# Substitutions in a nanobody modelled against prefoldin subunit beta

The target is the beta subunit of prefoldin, a molecular chaperone, from an archaeon of the DPANN group.

Target sequence: MENISPEVVQEMQVLEQNLQNILMQKQAFSLELNEVINAMNEASKSEGDIYKIVGQVMLKSNKDSIVKELEEKKKIAEIRIVSMEKQEALLESKAKELREEGRKQLLDKKE

Starting nanobody sequence: QVQLQESGGGLVQPGGSLRLSCAASGTFGNLLAAGWYRQAPGKERELVASILGDNPPEYAESVEGRFTISRDNVKNTLYLQMNSLKPEDTAMYYCRDRFTSSWGQGTQVTVSS

Modelled complex:
Amino acid sequence: MENISPEVVQEMQVLEQNLQNILMQKQAFSLELNEVINAMNEASKSEGDIYKIVGQVMLKSNKDSIVKELEEKKKIAEIRIVSMEKQEALLESKAKELREEGRKQLLDKKE
Amino acid sequence: QVQLQESGGGLVQPGGSLRLSCAASGTFGNLLAAGWYRQAPGKERELVASILGDNPPEYAESVEGRFTISRDNVKNTLYLQMNSLKPEDTAMYYCRDRFTSSWGQGTQVTVSS
């Protein structure tokens, strides 16, 4: 009796929630990546002792070790962004299919 | 939220050059993951060039060697240098922030004799 089936509407709502979750994660990794890049820049400028925070403790470290650790964090964040973009594209493609299915249901009902 | 403003489009003769700019503002407007897309009338929006951090940029095959994407981290601005322009490059060009999935309003590039 309704124009679009409840199953299509419900699936679209779940997809929209998943897309919002991906956006939130991408924004979190944007902040992380920016912080890592800034830290790498500041470490490269350092003329004195370098320290790192482990939990609630500040420990003395060295430039080479810190830069290596930051490079690894940068690579991980970049890989995660690409992975999330792939998931986003799949969900957007599914959403396009569901919108087309809903449109077909409306056209079929008019016949 | 991020706001993106493109500029630098216009009319140019075949073989000419243009430089597009995209200024970002807002909490997440660092453009560390960003790109340029274009849409010709009647066609779907297509990727032209993209960046992610300091990795080598990625380009569409149709523009490789002619276009150069770059980022100014002080100004939070993304650029697209377009050289050796062809009539098929005519399109509305959009900036996208990949972190926020945000789009600018676009800037028109028209390559015509």

The site spans two helical stretches of the target. One, from Leu23 to Asn41, mixes aliphatic and polar side chains and includes Lys26. The other, from Lys74 to Glu92, is rich in glutamate and includes the hydrophobic pair Ile81 and Val82. All structures and changes in binding described here are computational predictions, not experimental observations.

Residues are numbered sequentially along each chain, not by an antibody scheme. Substitutions are always in the nanobody, whose three binding loops are CDR1, CDR2 and CDR3. Each mutant is made from and compared with the incumbent, the best design up to that point, which is initially the starting nanobody.

(1) Isoleucine in place of Thr100, in CDR3, is expected to reduce affinity sharply. The threonine only grazes the target's Leu23 and Gln27, yet the mutant cannot be placed on the target with confidence. Such light contact does not explain so large a loss, although the loop may accommodate a larger, nonpolar side chain poorly here. The starting design remains the incumbent.

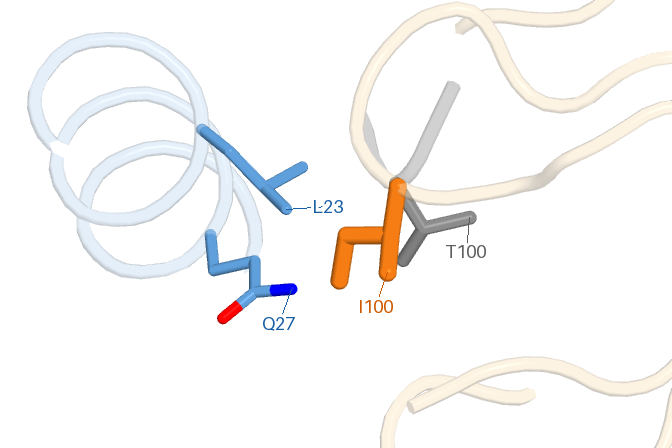
Isoleucine in place of Thr100, laid onto the incumbent's pose near target Leu23 and Gln27, with the old side chain gray, the new one orange and target residues blue. Only one of the repeated predictions is pictured each time, with dashes for its possible hydrogen bonds; the description keeps to bonds found in a majority of the models.

(2) With phenylalanine in place of Leu52 and serine in place of Gly53 in CDR2, and asparagine in place of Ser101 in CDR3, predicted affinity increases. Leu52 rests against the target's Glu78, whereas the ring also reaches Ile81 and Val82. Gly53 hardly meets Glu78, but serine forms a hydrogen bond to it and lies against both it and the target's Leu33. Asn101 keeps the hydrogen bond to the target's Glu88, though not the one to Lys26. Elsewhere, nanobody Asn30 gains a hydrogen bond to the backbone of target Ser30. This comparison cannot apportion the benefit among the substitutions, and all three pass into the new incumbent.

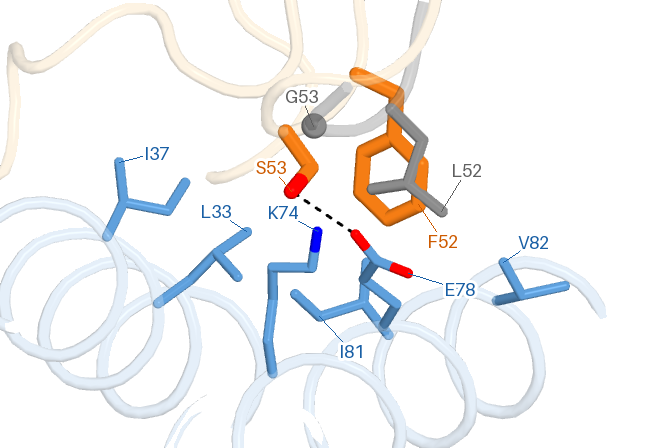
Phenylalanine in place of Leu52 and serine in place of Gly53, with target Leu33, Glu78, Ile81 and Val82.

(3) Leucine in place of Asp54, in CDR2, is predicted to be very harmful. The aspartate forms a salt bridge with the target's Lys74 while lying near the like charge of Glu78. Leucine would remove that repulsion, but it cannot pair with the lysine, and the model finds no reliable binding arrangement. A polar partner for Lys74 probably matters more than relief of the repulsion. Asp54 is kept.

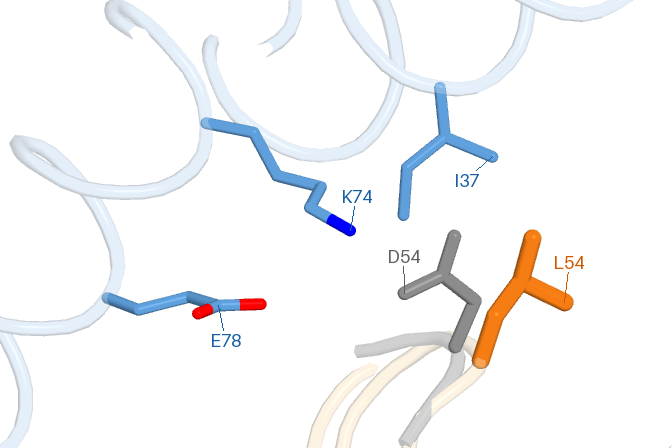
Leucine in place of Asp54, laid onto the incumbent's pose beside target Ile37, Lys74 and Glu78.

(4) This mutant has tyrosine in place of Phe28 and methionine in place of Leu32 in CDR1, and tyrosine in place of Phe52 in CDR2. Predicted affinity decreases greatly. In the incumbent, Phe28 covers the target's Gln27 and Leu31, Leu32 sits against its Leu33, Asn34 and Ile37, and Phe52 spans Glu78, Ile81 and Val82. The mutant yields no dependable complex. Added hydroxyls or the more flexible methionine could disturb these largely nonpolar contacts, but no single cause can be assigned, and none of the changes is retained.

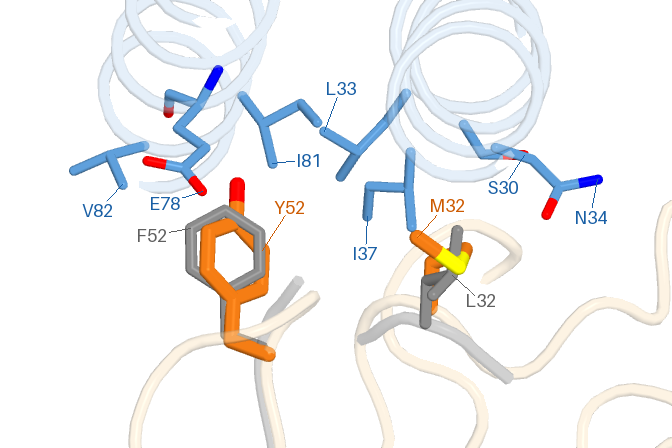
Tyrosine in place of Phe52 and methionine in place of Leu32, laid onto the incumbent's pose with target Leu33, Asn34, Ile37, Glu78, Ile81 and Val82.

(5) Isoleucine in place of Phe52, leucine in place of Phe99 and serine in place of Thr100 are together expected to reduce affinity severely. Ile52 keeps contact with the target's Glu78 but no longer reaches Ile81 or Val82. In CDR3, Leu99 meets target Ser30 and Ile81 as the phenylalanine does, and Ser100 makes no persistent contact. Nanobody Asn30 trades its hydrogen bonds to target Ser30 for one to Asn34, and nanobody Ser53 leaves Leu33. The disturbance involves all three loops and cannot be traced to one substitution. The incumbent stands.

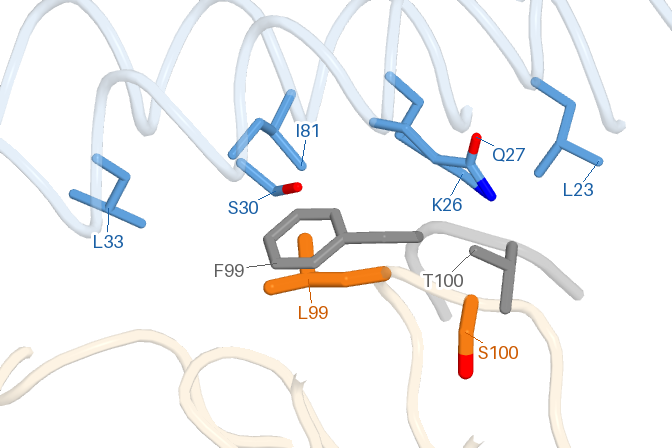
Leucine in place of Phe99 and serine in place of Thr100, with target Leu23, Gln27, Ser30 and Ile81.

(6) Predicted affinity decreases with tryptophan in place of Phe99. The indole still lies against the target's Ser30 and Ile81, and a backbone hydrogen bond to Lys26 appears. However, nanobody Leu32 loses contact with target Ile37, and nanobody Ser53 with target Leu33. The larger ring may hold the neighbouring loops slightly away from the helix. Phe99 stays in the incumbent.

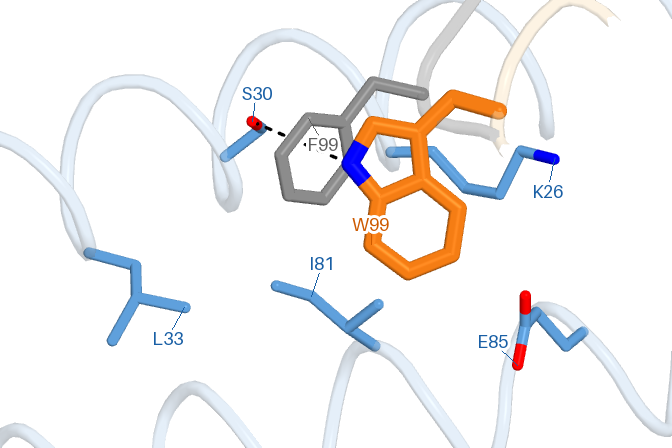
Tryptophan in place of Phe99, with target Lys26, Ser30, Leu33 and Ile81.

(7) The combination of phenylalanine in place of Leu32, serine in place of Phe52 and threonine in place of Ser53 is predicted to be highly harmful. No trustworthy complex emerges. The changes enlarge the side chain facing the target's Leu33, Asn34 and Ile37, strip the nonpolar cover from its Ile81 and Val82, and add a methyl beside the hydroxyl that bonds to Glu78. Any of these could spoil the fit, and the mutant is set aside.

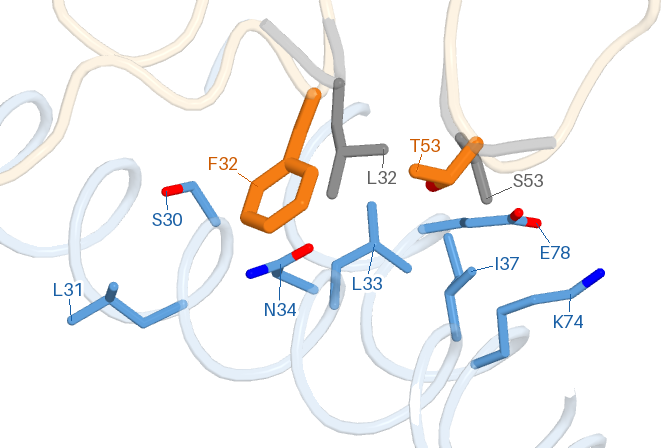
Phenylalanine in place of Leu32 and threonine in place of Ser53, laid onto the incumbent's pose with target Leu33, Asn34, Ile37 and Glu78.

(8) Leucine in place of Phe52, which restores the starting residue, is expected to enhance affinity. The leucine touches the target's Glu78 but gives up Ile81 and Val82. Nanobody Ser53 and Asp54 also fit less closely against the target, although their polar interactions persist, and nanobody Arg96 comes near the like charge of target Lys26. The contacts therefore do not explain the gain. The result does indicate that the improvement in mutant 2 comes from Ser53, Asn101 or both, and not from the ring. This mutant becomes the incumbent.

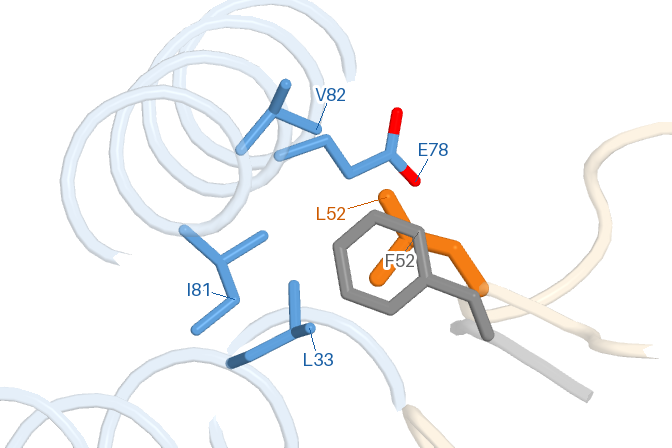
Leucine in place of Phe52, with target Leu33, Glu78, Ile81 and Val82.

(9) Isoleucine in place of Phe99 is predicted to be helpful. It preserves the contacts with the target's Ser30 and Ile81, extends them to Lys26 and Gln27, and forms a backbone hydrogen bond to Lys26. Nanobody Arg96 is no longer near that lysine, while nanobody Thr100 loses contact with Gln27 and Asn101 loses a hydrogen bond to Lys26 that it makes in the incumbent. A compact, branched side chain may let CDR3 settle closer to the helices, consistent with the poorer showing of tryptophan. Since tryptophan also makes the backbone bond, shape is the likelier explanation. Ile99 is carried forward.

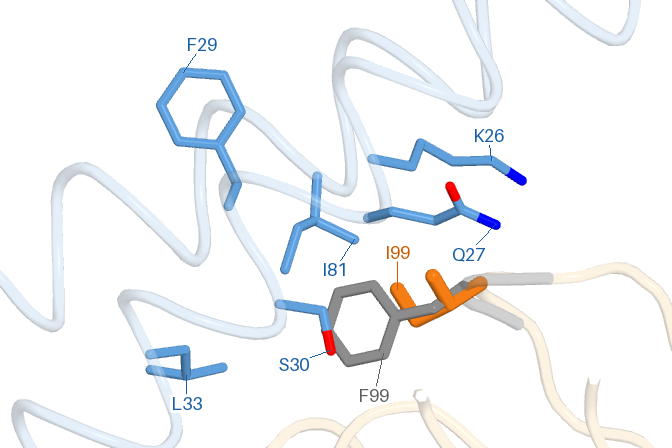
Isoleucine in place of Phe99, with target Lys26, Gln27, Ser30 and Ile81.

(10) Threonine in place of Asn55, in CDR2, leaves predicted affinity essentially unchanged. The asparagine forms a hydrogen bond to the target's Glu78, which the shorter threonine only brushes. That bond appears dispensable, perhaps because nanobody Ser53 still engages the same carboxylate. The incumbent keeps Asn55.

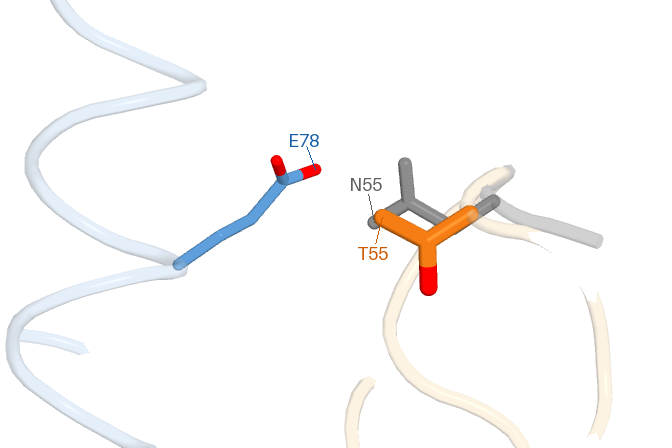
Threonine in place of Asn55, beside target Glu78.

(11) Serine in place of Arg98, in CDR3, is expected to reduce affinity. The arginine lies along the target's Glu85 and forms a salt bridge with it, whereas serine offers only a hydrogen bond. The backbone bond from position 98 to target Lys26 survives, but that from Ile99 is lost, and nanobody Asn101 bonds to the lysine instead. A small neutral group seems a poor replacement for a long, positive side chain on this acidic helix. Arg98 is retained.

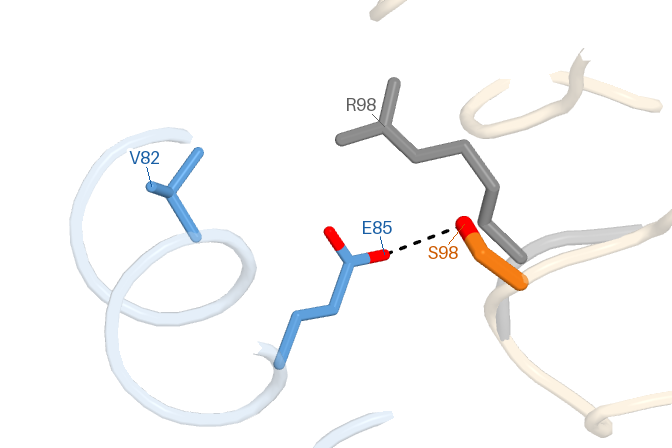
Serine in place of Arg98, with target Val82 and Glu85.

(12) With aspartate in place of the nanobody's Asn30, in CDR1, predicted affinity decreases steeply. The asparagine forms a hydrogen bond to target Ser30. The mutant binds in a different modelled orientation, in which the aspartate makes a salt bridge with the target's Lys86. Aspartate is similar in size but is charged and has no side-chain hydrogen bond donor, which may make the original arrangement unfavourable. The new salt bridge belongs to a poorer complex, and the substitution is dropped.

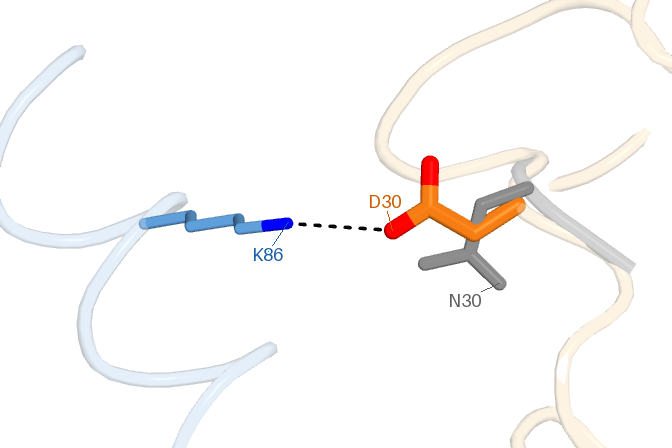
Aspartate in place of Asn30 near target Lys86, with the earlier nanobody laid onto the mutant's pose.

(13) Glutamine in place of Asp54 is predicted to be harmless, though without clear benefit. A hydrogen bond to the target's Lys74 replaces the salt bridge, the repulsion from Glu78 disappears, and the longer side chain reaches Ile37. Nanobody Ser53 also settles against target Leu33 and Glu78. Taken with the leucine of mutant 3, this suggests that position 54 needs a group that can accept a hydrogen bond from the lysine, charged or not. The incumbent is unchanged.

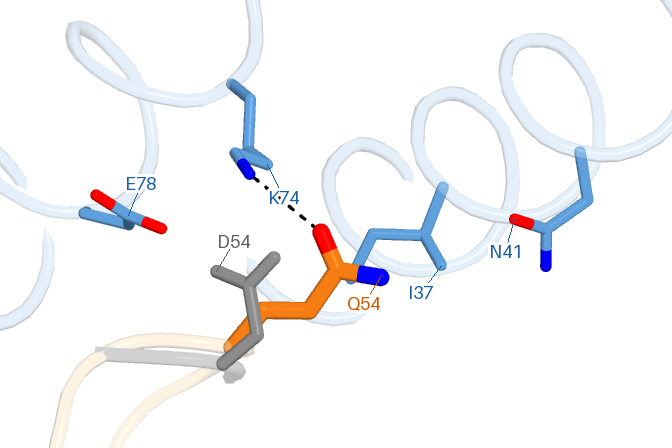
Glutamine in place of Asp54, with target Ile37, Lys74 and Glu78.

(14) Predicted affinity holds steady with leucine in place of Phe28. Leucine lies against the target's Gln27 and Leu31 just as the ring does, so this patch appears to need nonpolar cover more than aromaticity. With no advantage in the exchange, Phe28 stays.

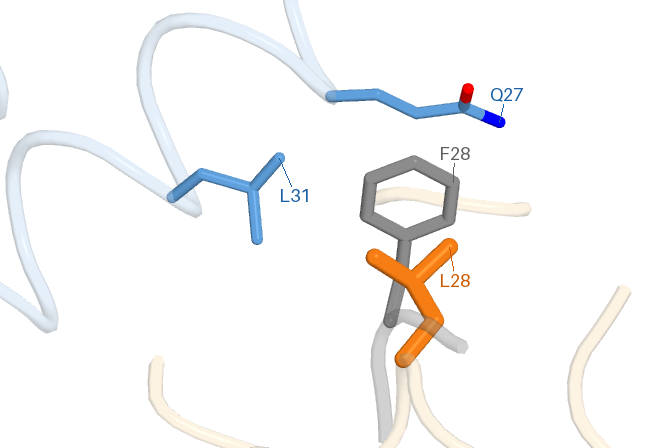
Leucine in place of Phe28, with target Gln27 and Leu31.

(15) Asparagine in place of Arg98 is predicted to be harmful. The backbone hydrogen bond to the target's Lys26 remains, and nanobody Asn101 gains a bond to the same residue, but the interaction with Glu85 is gone. As with serine, the likely cost is the loss of arginine's charge and reach, which the added hydrogen bond does not repay. The incumbent again keeps Arg98.

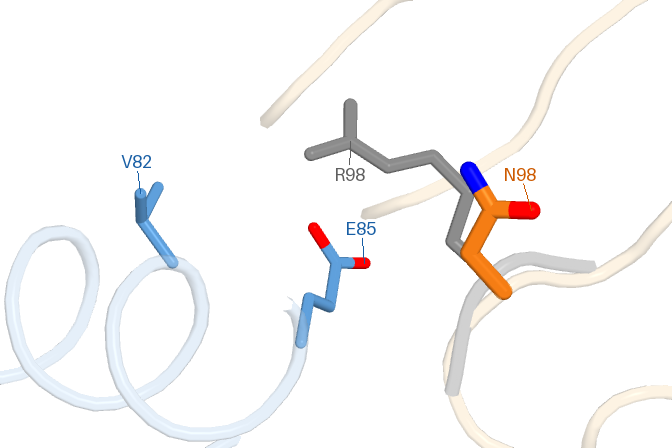
Asparagine in place of Arg98, with target Val82 and Glu85.

(16) For isoleucine in place of Phe28, threonine in place of Asn55 and phenylalanine in place of Ile99, predicted affinity decreases by a wide margin. Ile28 leaves the target's Gln27 and Leu31 and only skims Ser30. Thr55 lacks the hydrogen bond to Glu78, and Phe99 gives up the contacts with Lys26 and Gln27. Nanobody Asn30 also loses its bond to target Ser30. Thr55 alone is neutral in mutant 10, and Phe99 reverses the gain of mutant 9. Isoleucine's branching close to the backbone may add a penalty at position 28, but it is not tested alone. None of the three is adopted.

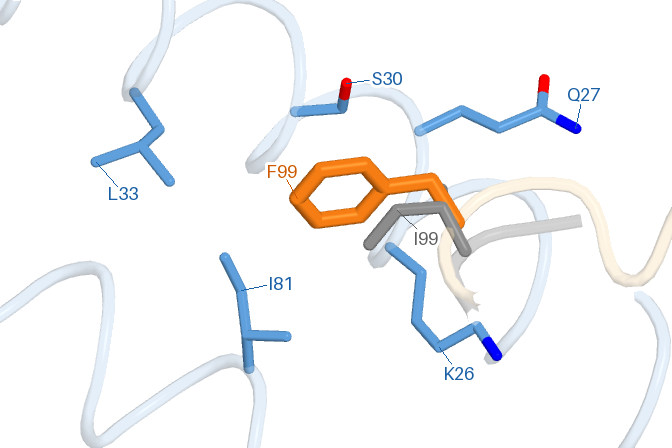
Phenylalanine in place of Ile99, with target Lys26, Gln27, Ser30 and Ile81.

(17) Tyrosine in place of Leu32, tyrosine in place of Ser53 and leucine in place of Asn55 are jointly expected to reduce affinity. Tyr32 keeps the target's Ile37 but loses Leu33 and Asn34. Tyr53 spreads over Leu33, Ile37 and Glu78, and Leu55 leans on Glu78, but neither keeps the hydrogen bond to that glutamate. Nanobody Asp54 gains a backbone bond to it, while nanobody Asn30 shifts from target Ser30 to Asn34 and Ile99 loses its backbone bond to Lys26. Added bulk may be displacing better-matched polar contacts, though the individual effects cannot be separated. The incumbent stands.

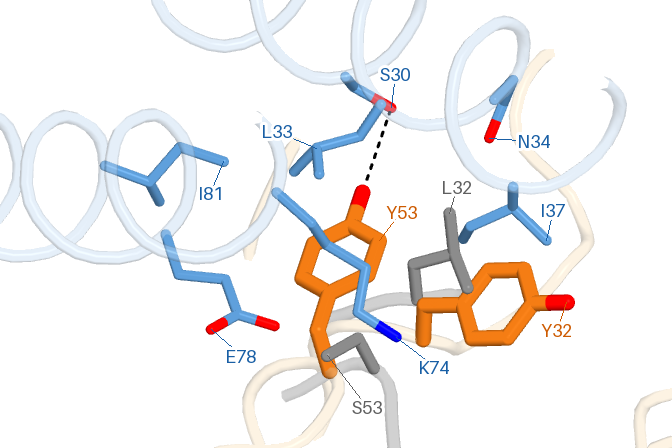
Tyrosine in place of both Ser53 and Leu32, with target Leu33, Asn34, Ile37 and Glu78.

(18) Aspartate in place of Leu52 is expected to reduce affinity drastically. The leucine rests against the target's Glu78, and the mutant cannot be assigned a credible position on the target. A carboxylate here would remove nonpolar contact and face a like charge, a plausible reason why it fares so much worse than leucine or phenylalanine. Leu52 is kept.

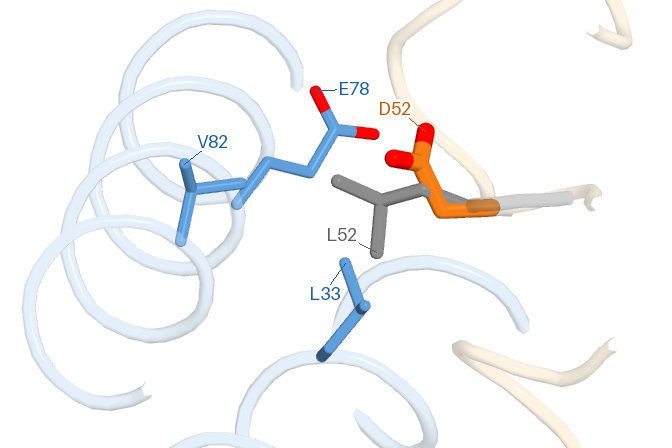
Aspartate in place of Leu52, laid onto the incumbent's pose with target Leu33, Glu78 and Val82.

(19) Methionine in place of Phe28 is predicted to be neutral. Like phenylalanine and leucine, it covers the target's Gln27 and Leu31, supporting the view that several nonpolar side chains of sufficient reach can serve here. The incumbent retains Phe28.

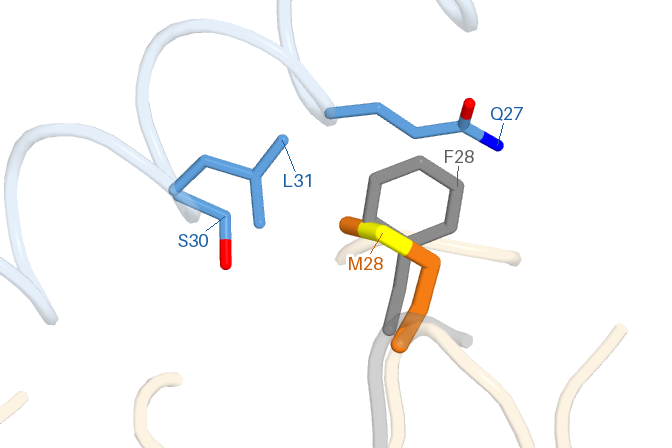
Methionine in place of Phe28, with target Gln27, Ser30 and Leu31.

The best design overall is mutant 9, which has serine in place of Gly53, isoleucine in place of Phe99 and asparagine in place of Ser101 relative to the start. Its interface is modelled with confidence, and its predicted affinity is much higher than that of the starting nanobody.

Final nanobody sequence: QVQLQESGGGLVQPGGSLRLSCAASGTFGNLLAAGWYRQAPGKERELVASILSDNPPEYAESVEGRFTISRDNVKNTLYLQMNSLKPEDTAMYYCRDRITNSWGQGTQVTVSS

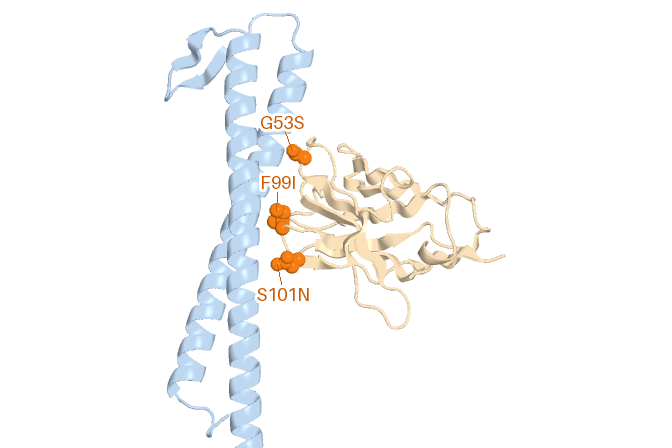
The whole final complex, with the target pale blue, the nanobody pale orange and the side chains that differ from the start as orange spheres.

Against this target, the predictions favour moderately sized nonpolar side chains with well-placed polar partners around them. In CDR3, isoleucine is the preferred residue at position 99, contacting the target's Lys26, Gln27, Ser30 and Ile81, and arginine at 98 pairs with Glu85. In CDR1, phenylalanine, leucine or methionine at 28 covers the target's Gln27 and Leu31, and the neutral amide of Asn30 bonds to target Ser30. Leu32 lies against the target's Leu33, Asn34 and Ile37, although its alternatives are tested only in combination. In CDR2, leucine is preferred at 52, position 54 suits aspartate or glutamine as a partner for the target's Lys74, and 55 tolerates asparagine or threonine. Nanobody Ser53 and Asn101, which form hydrogen bonds to target Glu78 and Glu88 respectively, are favoured as a pair.

The predictions disfavour aspartate at nanobody positions 30 and 52, leucine at 54, short neutral side chains at 98, aromatic bulk at 99 and isoleucine at 100. They also caution against judging a substitution by contact alone, since the ring at position 52 touches more of the target than leucine does yet is expected to bind less well.